Reshaping a minibinder for a GntR family regulator

The surface this binder covers, on a GntR family transcriptional regulator, runs along a helix of mixed hydrophobic and charged side chains and across a loop to neighbouring strands. The binder has three helices and 67 residues, so every residue numbered above 100 here is the target's. All structures and effects on binding are a prediction model's estimates, not measurements.

Target sequence: MGRTQIENPVYQQIAVDLAGKIAAGKYREQERIRGRSVLASYYNVSPETIRKAVGILADVGIVQIHQGVGVEVVSAQKAREYQEKYSAISNLNSLKAELLSLLKEQQEQEKRLKSKMNELIDCTERFQDMNPFTPFEIPITKDTKYLGKTISEIHFWQNTLATIIAIKRGDRLILSPGSYAVLKENDILYVVATEESYNRVKSFLKK

Starting binder: SVYLFLAQFFASFSREQSRLLALYFLKFGREMERNGEDDRRARQFEEMSRFAAAMAGLDFDEEILRQ

The predicted pose of the binder on its target:
């Protein structure tokens, strides 16, 4: 559905406005509304546009046209029904237009977000020789070798070729731990490694 | 190394921001996979999603995100 919403013709808008005035009682039943030239001036439109608007109201029985004399109000009730119908339709069309605009804006923002995410990945490709981004989780237990030792003391990288990017300690997540970080029971190490290096980490820390 | 860069990069986001980034990385990766687009790029998006979640301390349930 790619159609642009088209506004109601001006003569239809005038018909609705006139029906509203009749429904509000500004013109009583059997009262004559001013001639088409006066209405054209009031609405700042051509007399032909007024003729079309009045013609619509006559067709639905709200007014009666007396040639050369003017326009007579016939039914305020039909004017109220006409106004309610087109007011409801106008509100729904306006709501539809707003929803479509918001969806379009959301799509444009998602395109921009995706573009920036692609740029981030492109930047990392220039620096990365490894495929996996998913860190391995390595729980530190009472049976883990090197409890109480620092990452530096045990030469972790040299023995495993794995990079520790975080340590979860209780409810805390310690990002980018330094080489002086100590292995404590109940820690979870988050390491980035190949599958081979991950296996080396498991073996290296095994009693 | 690129992993330390990414850790610092994602550390600058709040937990909620990191959650949203992880969700959108996964969403776009899955869309690329469904559309038969660049399979390598789709995998990179999904992997970045897991990295962002891990750095935020989030426990992602991939099954919920597929729905």
């Amino acid at each position: 559905m790619g159609r642009t919403q088209i506004e109601n013709p001006v003569y239809q808008q005038i018909a609705v406005d006139l029906a509203g005035k009749i429904a509000a009682g500004k013109y009583r039943e059997q009262e004559r509304i001013r001639g088409r030239s006066v209405l054209a001036s009031y609405y700042n439109v051509s007399p032909e546009t007024i003729r079309k608007a009045v013609g619509i109201l006559a067709d639905v029985g709200i007014v009666q046209i007396h040639q050369g004399v003017g326009v007579e109000v016939v039914s305020a009730q039909k004017a109220r029904e006409y106004q309610e119908k087109y007011s409801a339709i106008s509100n729904l069309n306006s709501l539809k237009a707003e929803l479509l605009s918001l969806l379009k804006e959301q799509q444009e923002q998602e395109k921009r977000l995706k573009s920036k995410m692609n740029e981030l990945i492109d930047c990392t490709e220039r620096f990365q020789d490894m495929n996996p981004f998913t860190p391995f989780e390595i729980p530190i237990t009472k049976d883990t070798k090197y409890l109480g030792k620092t990452i530096s003391e045990i030469h972790f990288w040299q023995n495993t070729l794995a990079t520790i990017i975080a340590i979860k300690r209780g409810d805390r997540l310690i990002l980018s731990p330094g080489s002086y970080a100590v292995l404590k029971e109940n820690d979870i190490l988050y390491v980035v490694a190949t599958e081979e290096s991950y296996n080396r980490v498991k073996s290296f820390l095994k009693k | 190394s690129v992993y330390l860069f990414l850790a610092q990069f994602f550390a600058s986001f709040s937990r909620e921001q990191s959650r949203l980034l992880a969700l959108y990385f996964l969403k776009f990766g899955r869309e690329m996979e469904r559309n038969g687009e660049d399979d390598r790029r789709a995998r990179q998006f999904e992997e970045m999603s897991r990295f962002a979640a891990a750095m935020a301390g989030l426990d992602f349930d991939e099954e919920i995100l597929r729905q």

Each step makes replacements in the baseline, the best design so far.

How is binding affected by proline in place of Tyr3 and serine in place of Glu47?

Result: Favourably; predicted binding improves. Pro3 keeps the tyrosine's contact with target Val192 but gives up its hydrogen bond to the Pro132 backbone. Position 47 only grazes the target before and after. Binder Leu4 now reaches Ser176 and Phe51 reaches Pro135, suggesting a closer fit around the strands. Both replacements enter the baseline.

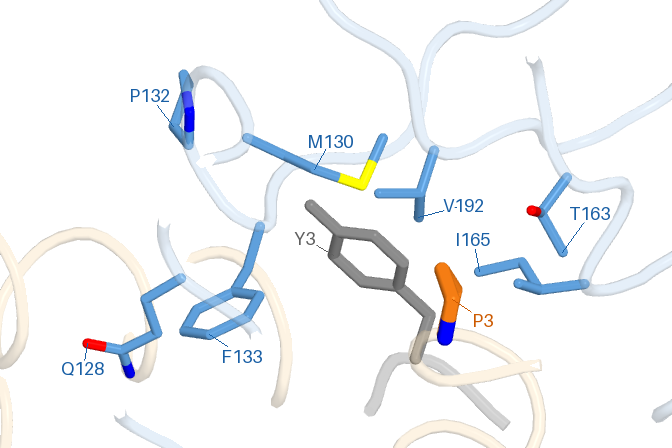
Proline in place of Tyr3, with the old side chain gray, the new one orange and target residues, including Pro132 and Val192, blue. Only one of the repeated predictions is pictured each time, with dashes for its possible hydrogen bonds; only those that persist from model to model count as bonds in the text.

Is binding worse or better with histidine in place of Ala7, glutamine in place of Leu21 and histidine in place of Arg50?

Result: Much worse, in the prediction. The binder cannot be placed reliably. Ala7 and Leu21 lie at the edge of contact with hydrophobic target residues, where bulk or polarity may fit poorly, while Arg50 has no steady partner. The baseline stays.

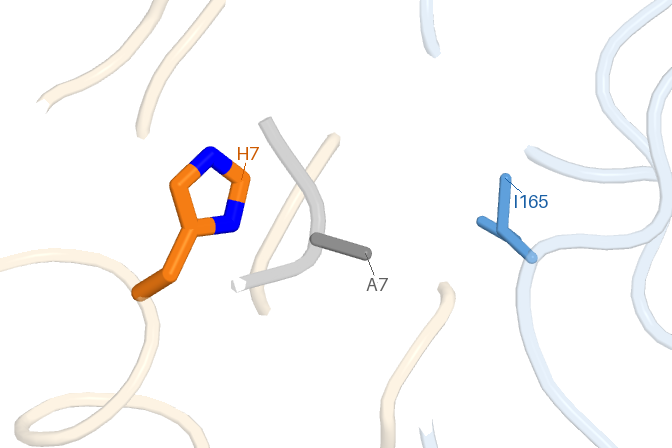
Histidine in place of Ala7, overlaid on the earlier pose beside target Ile165.

Is binding diminished with leucine in place of Val2, glutamine in place of Leu4 and methionine in place of Ala54?

Result: No; it is predicted to be enhanced. Met54 reaches target Pro135, Phe136 and Tyr190, where alanine makes no lasting contact. Position 2 shifts from Phe127 to Thr124, and Gln4 retains Ile165 and Ser176. The added hydrophobic contact plausibly helps, though its share cannot be isolated. All three carry forward.

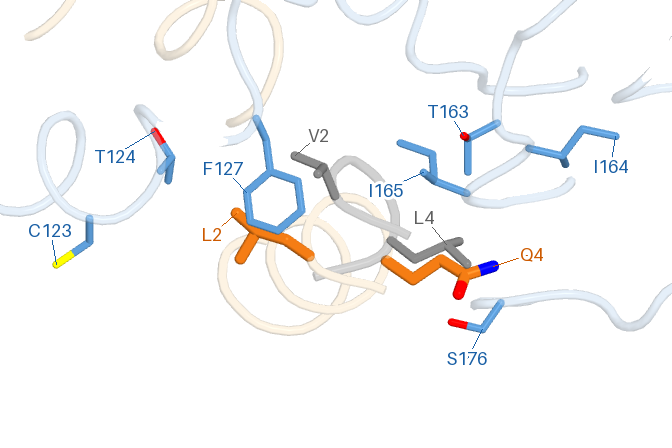
Glutamine in place of Leu4 and leucine in place of Val2, with target Thr124, Phe127, Ile165 and Ser176.

What is the effect of phenylalanine in place of Leu21 and glutamate in place of Phe25?

Result: Very unfavourable; modelled binding suffers badly, and no dependable complex emerges. In the baseline, which stands, Phe25 rests on target Met117 and Leu21 brushes it. Burying a charge there is probably costly, and the new ring may add crowding.

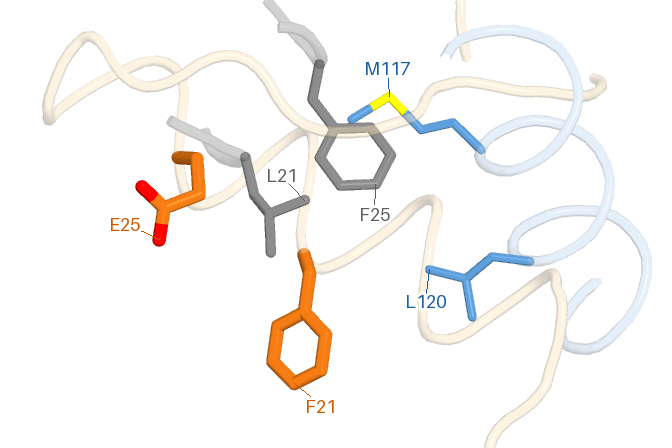
Glutamate in place of Phe25 and phenylalanine in place of Leu21, overlaid on the earlier pose by target Met117 and Leu120.

Is binding worse or better with valine in place of Phe28 and glutamine in place of Phe51?

Result: Far worse, as computed, with the binder's position left uncertain. Phe28 covers Leu113, Lys114 and Met117 on the target helix, while Phe51 covers Pro135, Ile165 and Val192 on the strands. Shrinking one and making the other polar likely weakens both patches. Neither is kept.

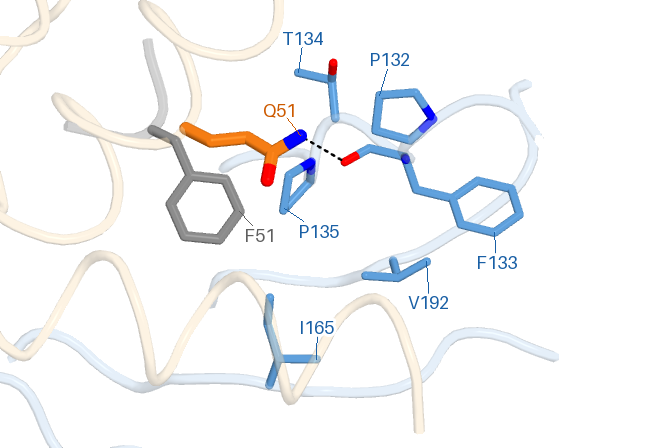
Glutamine in place of Phe51, with target Pro135, Ile165 and Val192.

Is binding diminished with leucine in place of Ala7 and glutamate in place of Arg41?

Result: Yes, it is predicted to fall sharply, with no trustworthy pose. Arg41 forms salt bridges with target Asp122 and Glu125, which would presumably repel glutamate. Leucine may also be too large where Ala7 meets Ile165. Both are dropped.

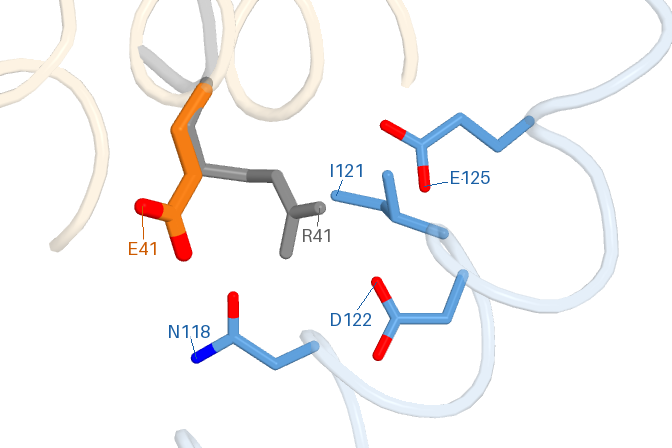
Glutamate in place of Arg41, overlaid on the earlier pose near target Asp122 and Glu125.

What happens to binding with isoleucine in place of Leu6, alanine in place of Phe9 and glutamine in place of Glu37?

Result: Little; predicted binding is essentially unaltered. Position 6 moves from target Thr124 to Pro132 and Phe133, and position 37 remains out of contact. Ala9 loses Leu120, but binder Met48 picks it up, perhaps compensating. The baseline holds.

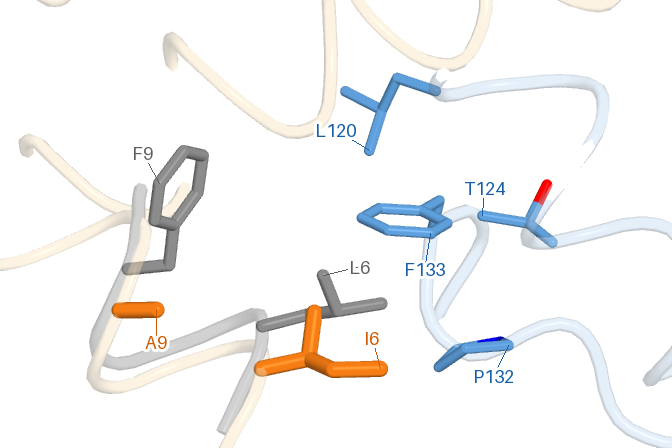
Isoleucine in place of Leu6 and alanine in place of Phe9, with target Leu120, Thr124 and Phe133.

Is binding worse or better with valine in place of Leu6 and arginine in place of Phe28?

Result: Much worse, according to the model. Arg28 exchanges the ring's hydrophobic contacts for a positive charge near target Lys114, a likely source of repulsion. Position 6 also slides from Thr124 to Phe133. Neither carries forward.

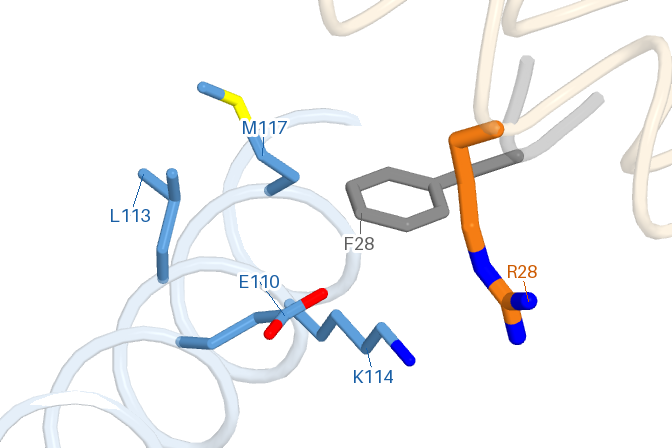
Arginine in place of Phe28, with target Leu113, Lys114 and Met117.

Is binding diminished with valine in place of Leu2 and tyrosine in place of Phe25?

Result: No, it is expected to stay about level. Tyr25 keeps a ring against target Met117, hydrogen bonds to its backbone and reaches Ile121, while position 2 returns from Thr124 to Phe127. The extra contacts bring no clear net gain, and the baseline remains.

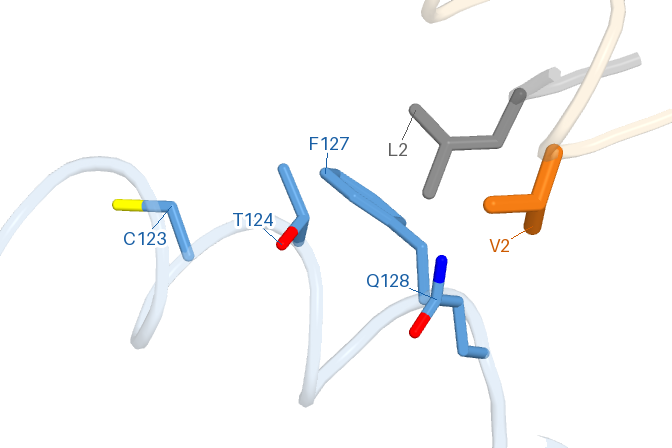
Valine in place of Leu2, with target Thr124 and Phe127.

What is the effect of glutamine in place of Phe28 and tyrosine in place of Arg41?

Result: Unfavourable; computed binding suffers. Gln28 merely skims target Lys114, losing the ring's broad contact. Tyr41 still lies against Ile121 and hydrogen bonds to Asp122, but that probably cannot replace arginine's salt bridges. Both are set aside.

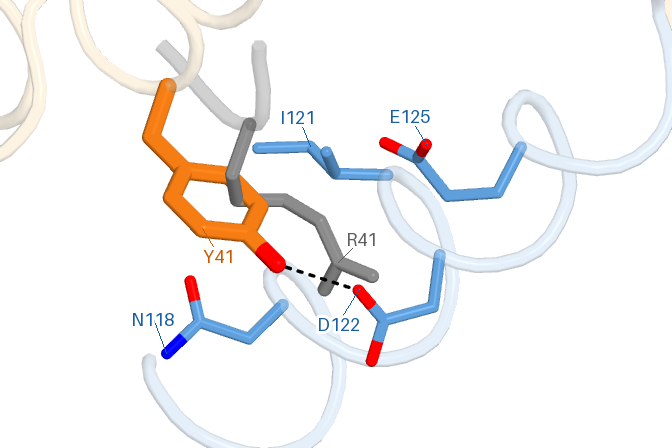
Tyrosine in place of Arg41, with target Ile121, Asp122 and Glu125.

Is binding worse or better with arginine in place of Met32 and phenylalanine in place of Met48?

Result: Better, in the prediction. Where Met48 meets target Ile121, Phe48 spans Leu120, Ile121 and Thr124. Arg32 loses methionine's faint contacts, but neighbouring Glu31 gains a salt bridge to Lys114. Both fuller packing and charge pairing may contribute, and the two replacements join the baseline.

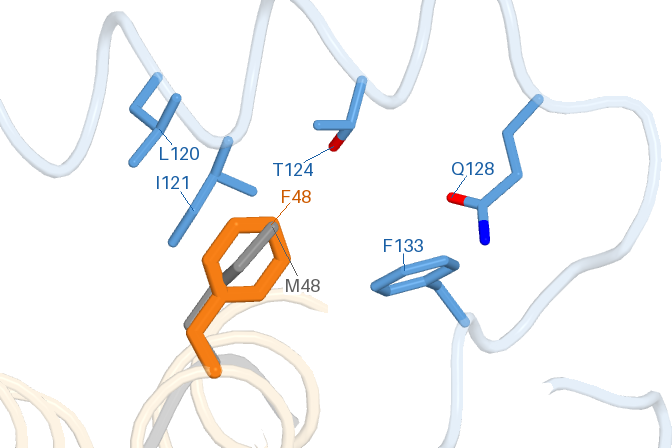
Phenylalanine in place of Met48, with target Leu120, Ile121 and Thr124.

Is binding diminished with isoleucine in place of both Pro3 and Phe25?

Result: Yes, severely, in a prediction that finds no convincing placement. Pro3 sits against target Phe133 and Val192, and Phe25 against Met117. Isoleucine is nonpolar too, so shape seems to matter at one or both sites. The baseline is retained.

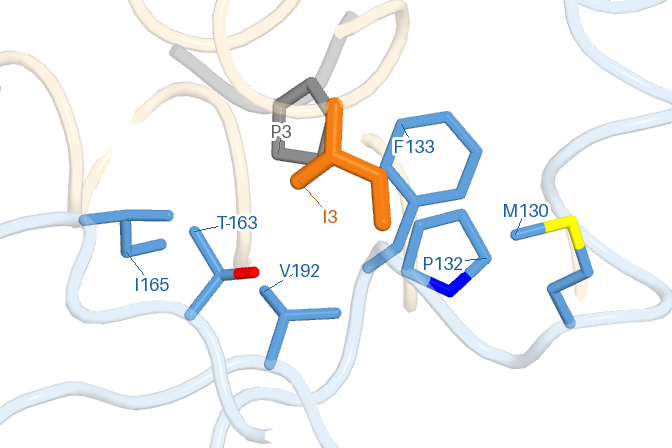
Isoleucine in place of Pro3, with target Phe133 and Val192.

How is binding affected by aspartate in place of Leu6 and lysine in place of Phe25?

Result: Very unfavourably; predicted binding drops steeply and the pose is unresolved. Leu6 lies against target Thr124 and Phe133, and Phe25 against Met117. Charges at these largely nonpolar sites would presumably shed water without finding partners. Neither is adopted.

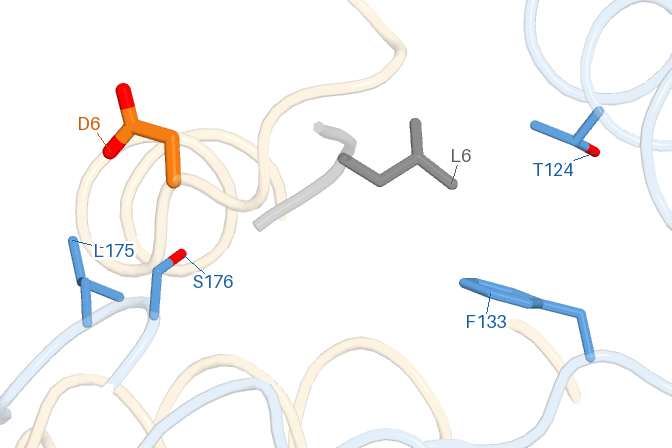
Aspartate in place of Leu6, overlaid on the earlier pose near target Thr124 and Phe133.

Is binding worse or better with methionine in place of Gln8 and tyrosine in place of Arg41?

Result: Far worse, as modelled. Tyr41 keeps target Ile121 but loses the hydrogen bond to Asn118 and the salt bridges to Asp122 and Glu125. Position 8 hardly meets the target either way, making arginine's loss the likelier cause. The baseline stands.

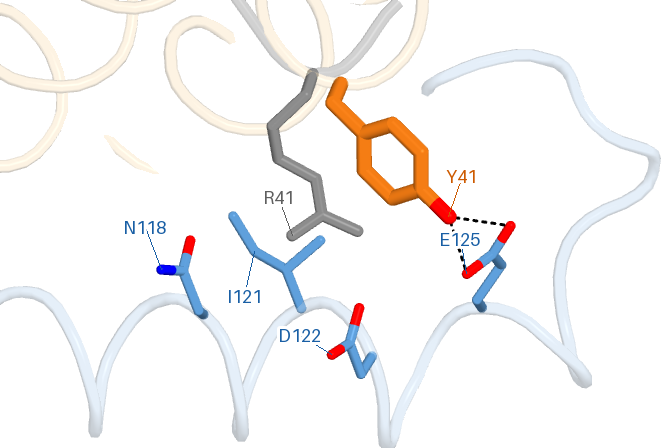
Tyrosine in place of Arg41, with target Asn118, Ile121, Asp122 and Glu125.

Is binding diminished with glutamate in place of Gln8 and methionine in place of Phe51?

Result: No; predicted binding is enhanced. Glu8 turns a glancing contact with target Ser176 into a hydrogen bond. Met51 keeps Pro135 and Ile165 but releases Phe133 and Val192, so its contacts alone do not explain the gain. The new bond may help, and both replacements are kept.

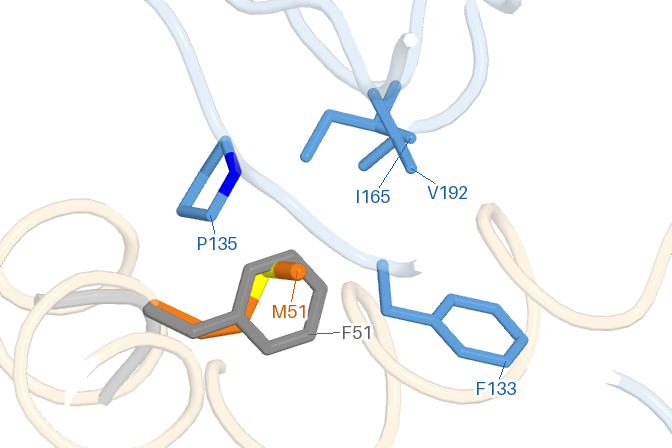
Methionine in place of Phe51, with target Phe133, Pro135, Ile165 and Val192.

What is the effect of asparagine in place of Pro3 and proline in place of Glu8?

Result: Strongly unfavourable; binding is expected to suffer greatly. Pro3's packing against target Phe133, Thr163 and Val192 gives way to faint contacts, and Pro8 loses the Ser176 bond. Binder Gln4 and Ser47 also lose hydrogen bonds to the target backbone. Proline can suit a helix's first turn but probably distorts it further in. Both are discarded.

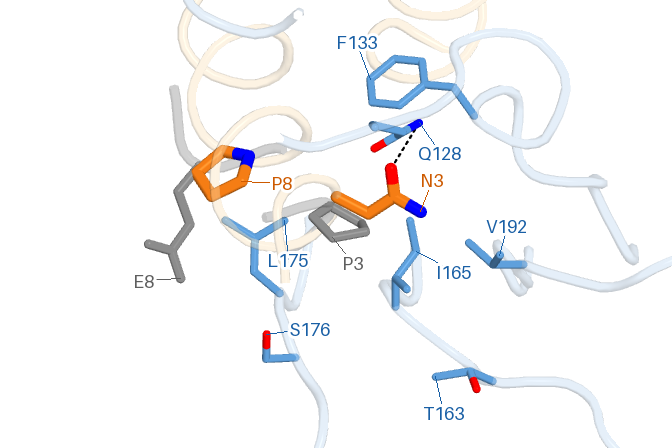
Asparagine in place of Pro3 and proline in place of Glu8, with target Phe133, Ser176 and Val192.

The best design overall is predicted to bind far better than the start. It carries the replacements Leu2, Pro3, Gln4, Glu8, Arg32, Ser47, Phe48, Met51 and Met54.

Final binder: SLPQFLAEFFASFSREQSRLLALYFLKFGRERERNGEDDRRARQFESFSRMAAMMAGLDFDEEILRQ

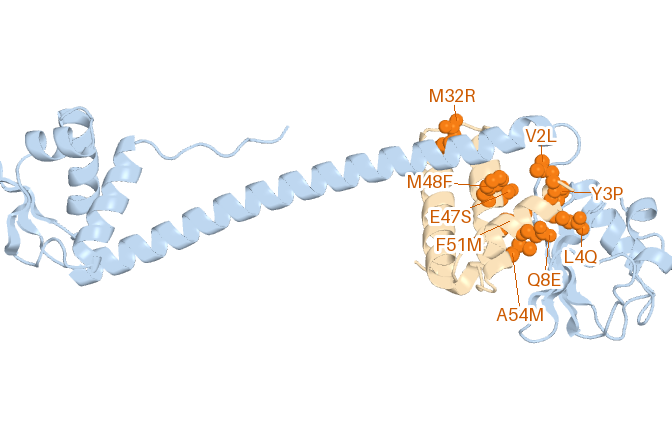
The final complex, with the target pale blue, the binder pale orange and side chains that differ from the start as orange spheres.

Because the replacements come in groups, preferences at single positions are inferences. Along the target helix, the predictions favour aromatic binder residues: phenylalanine or tyrosine at 25 against Met117, Phe28 across Leu113, Lys114 and Met117, and Phe48 over Leu120 and Ile121. Complementary charges border them, notably Arg41 facing Asp122 and Glu125, along with Lys27 facing Glu110, Glu31 facing Lys114 and Arg40 facing Glu125.

Toward the target's loops and strands, they favour proline at binder position 3, leucine or isoleucine at 6, a small residue at 7, a hydrogen bond partner for Ser176 at 8, and hydrophobic side chains such as methionine at 51 and 54. They argue against charges at 6, 25 or 28, a polar residue at 51, proline at 8, and giving up either the rings at 25 and 28 or the arginine at 41.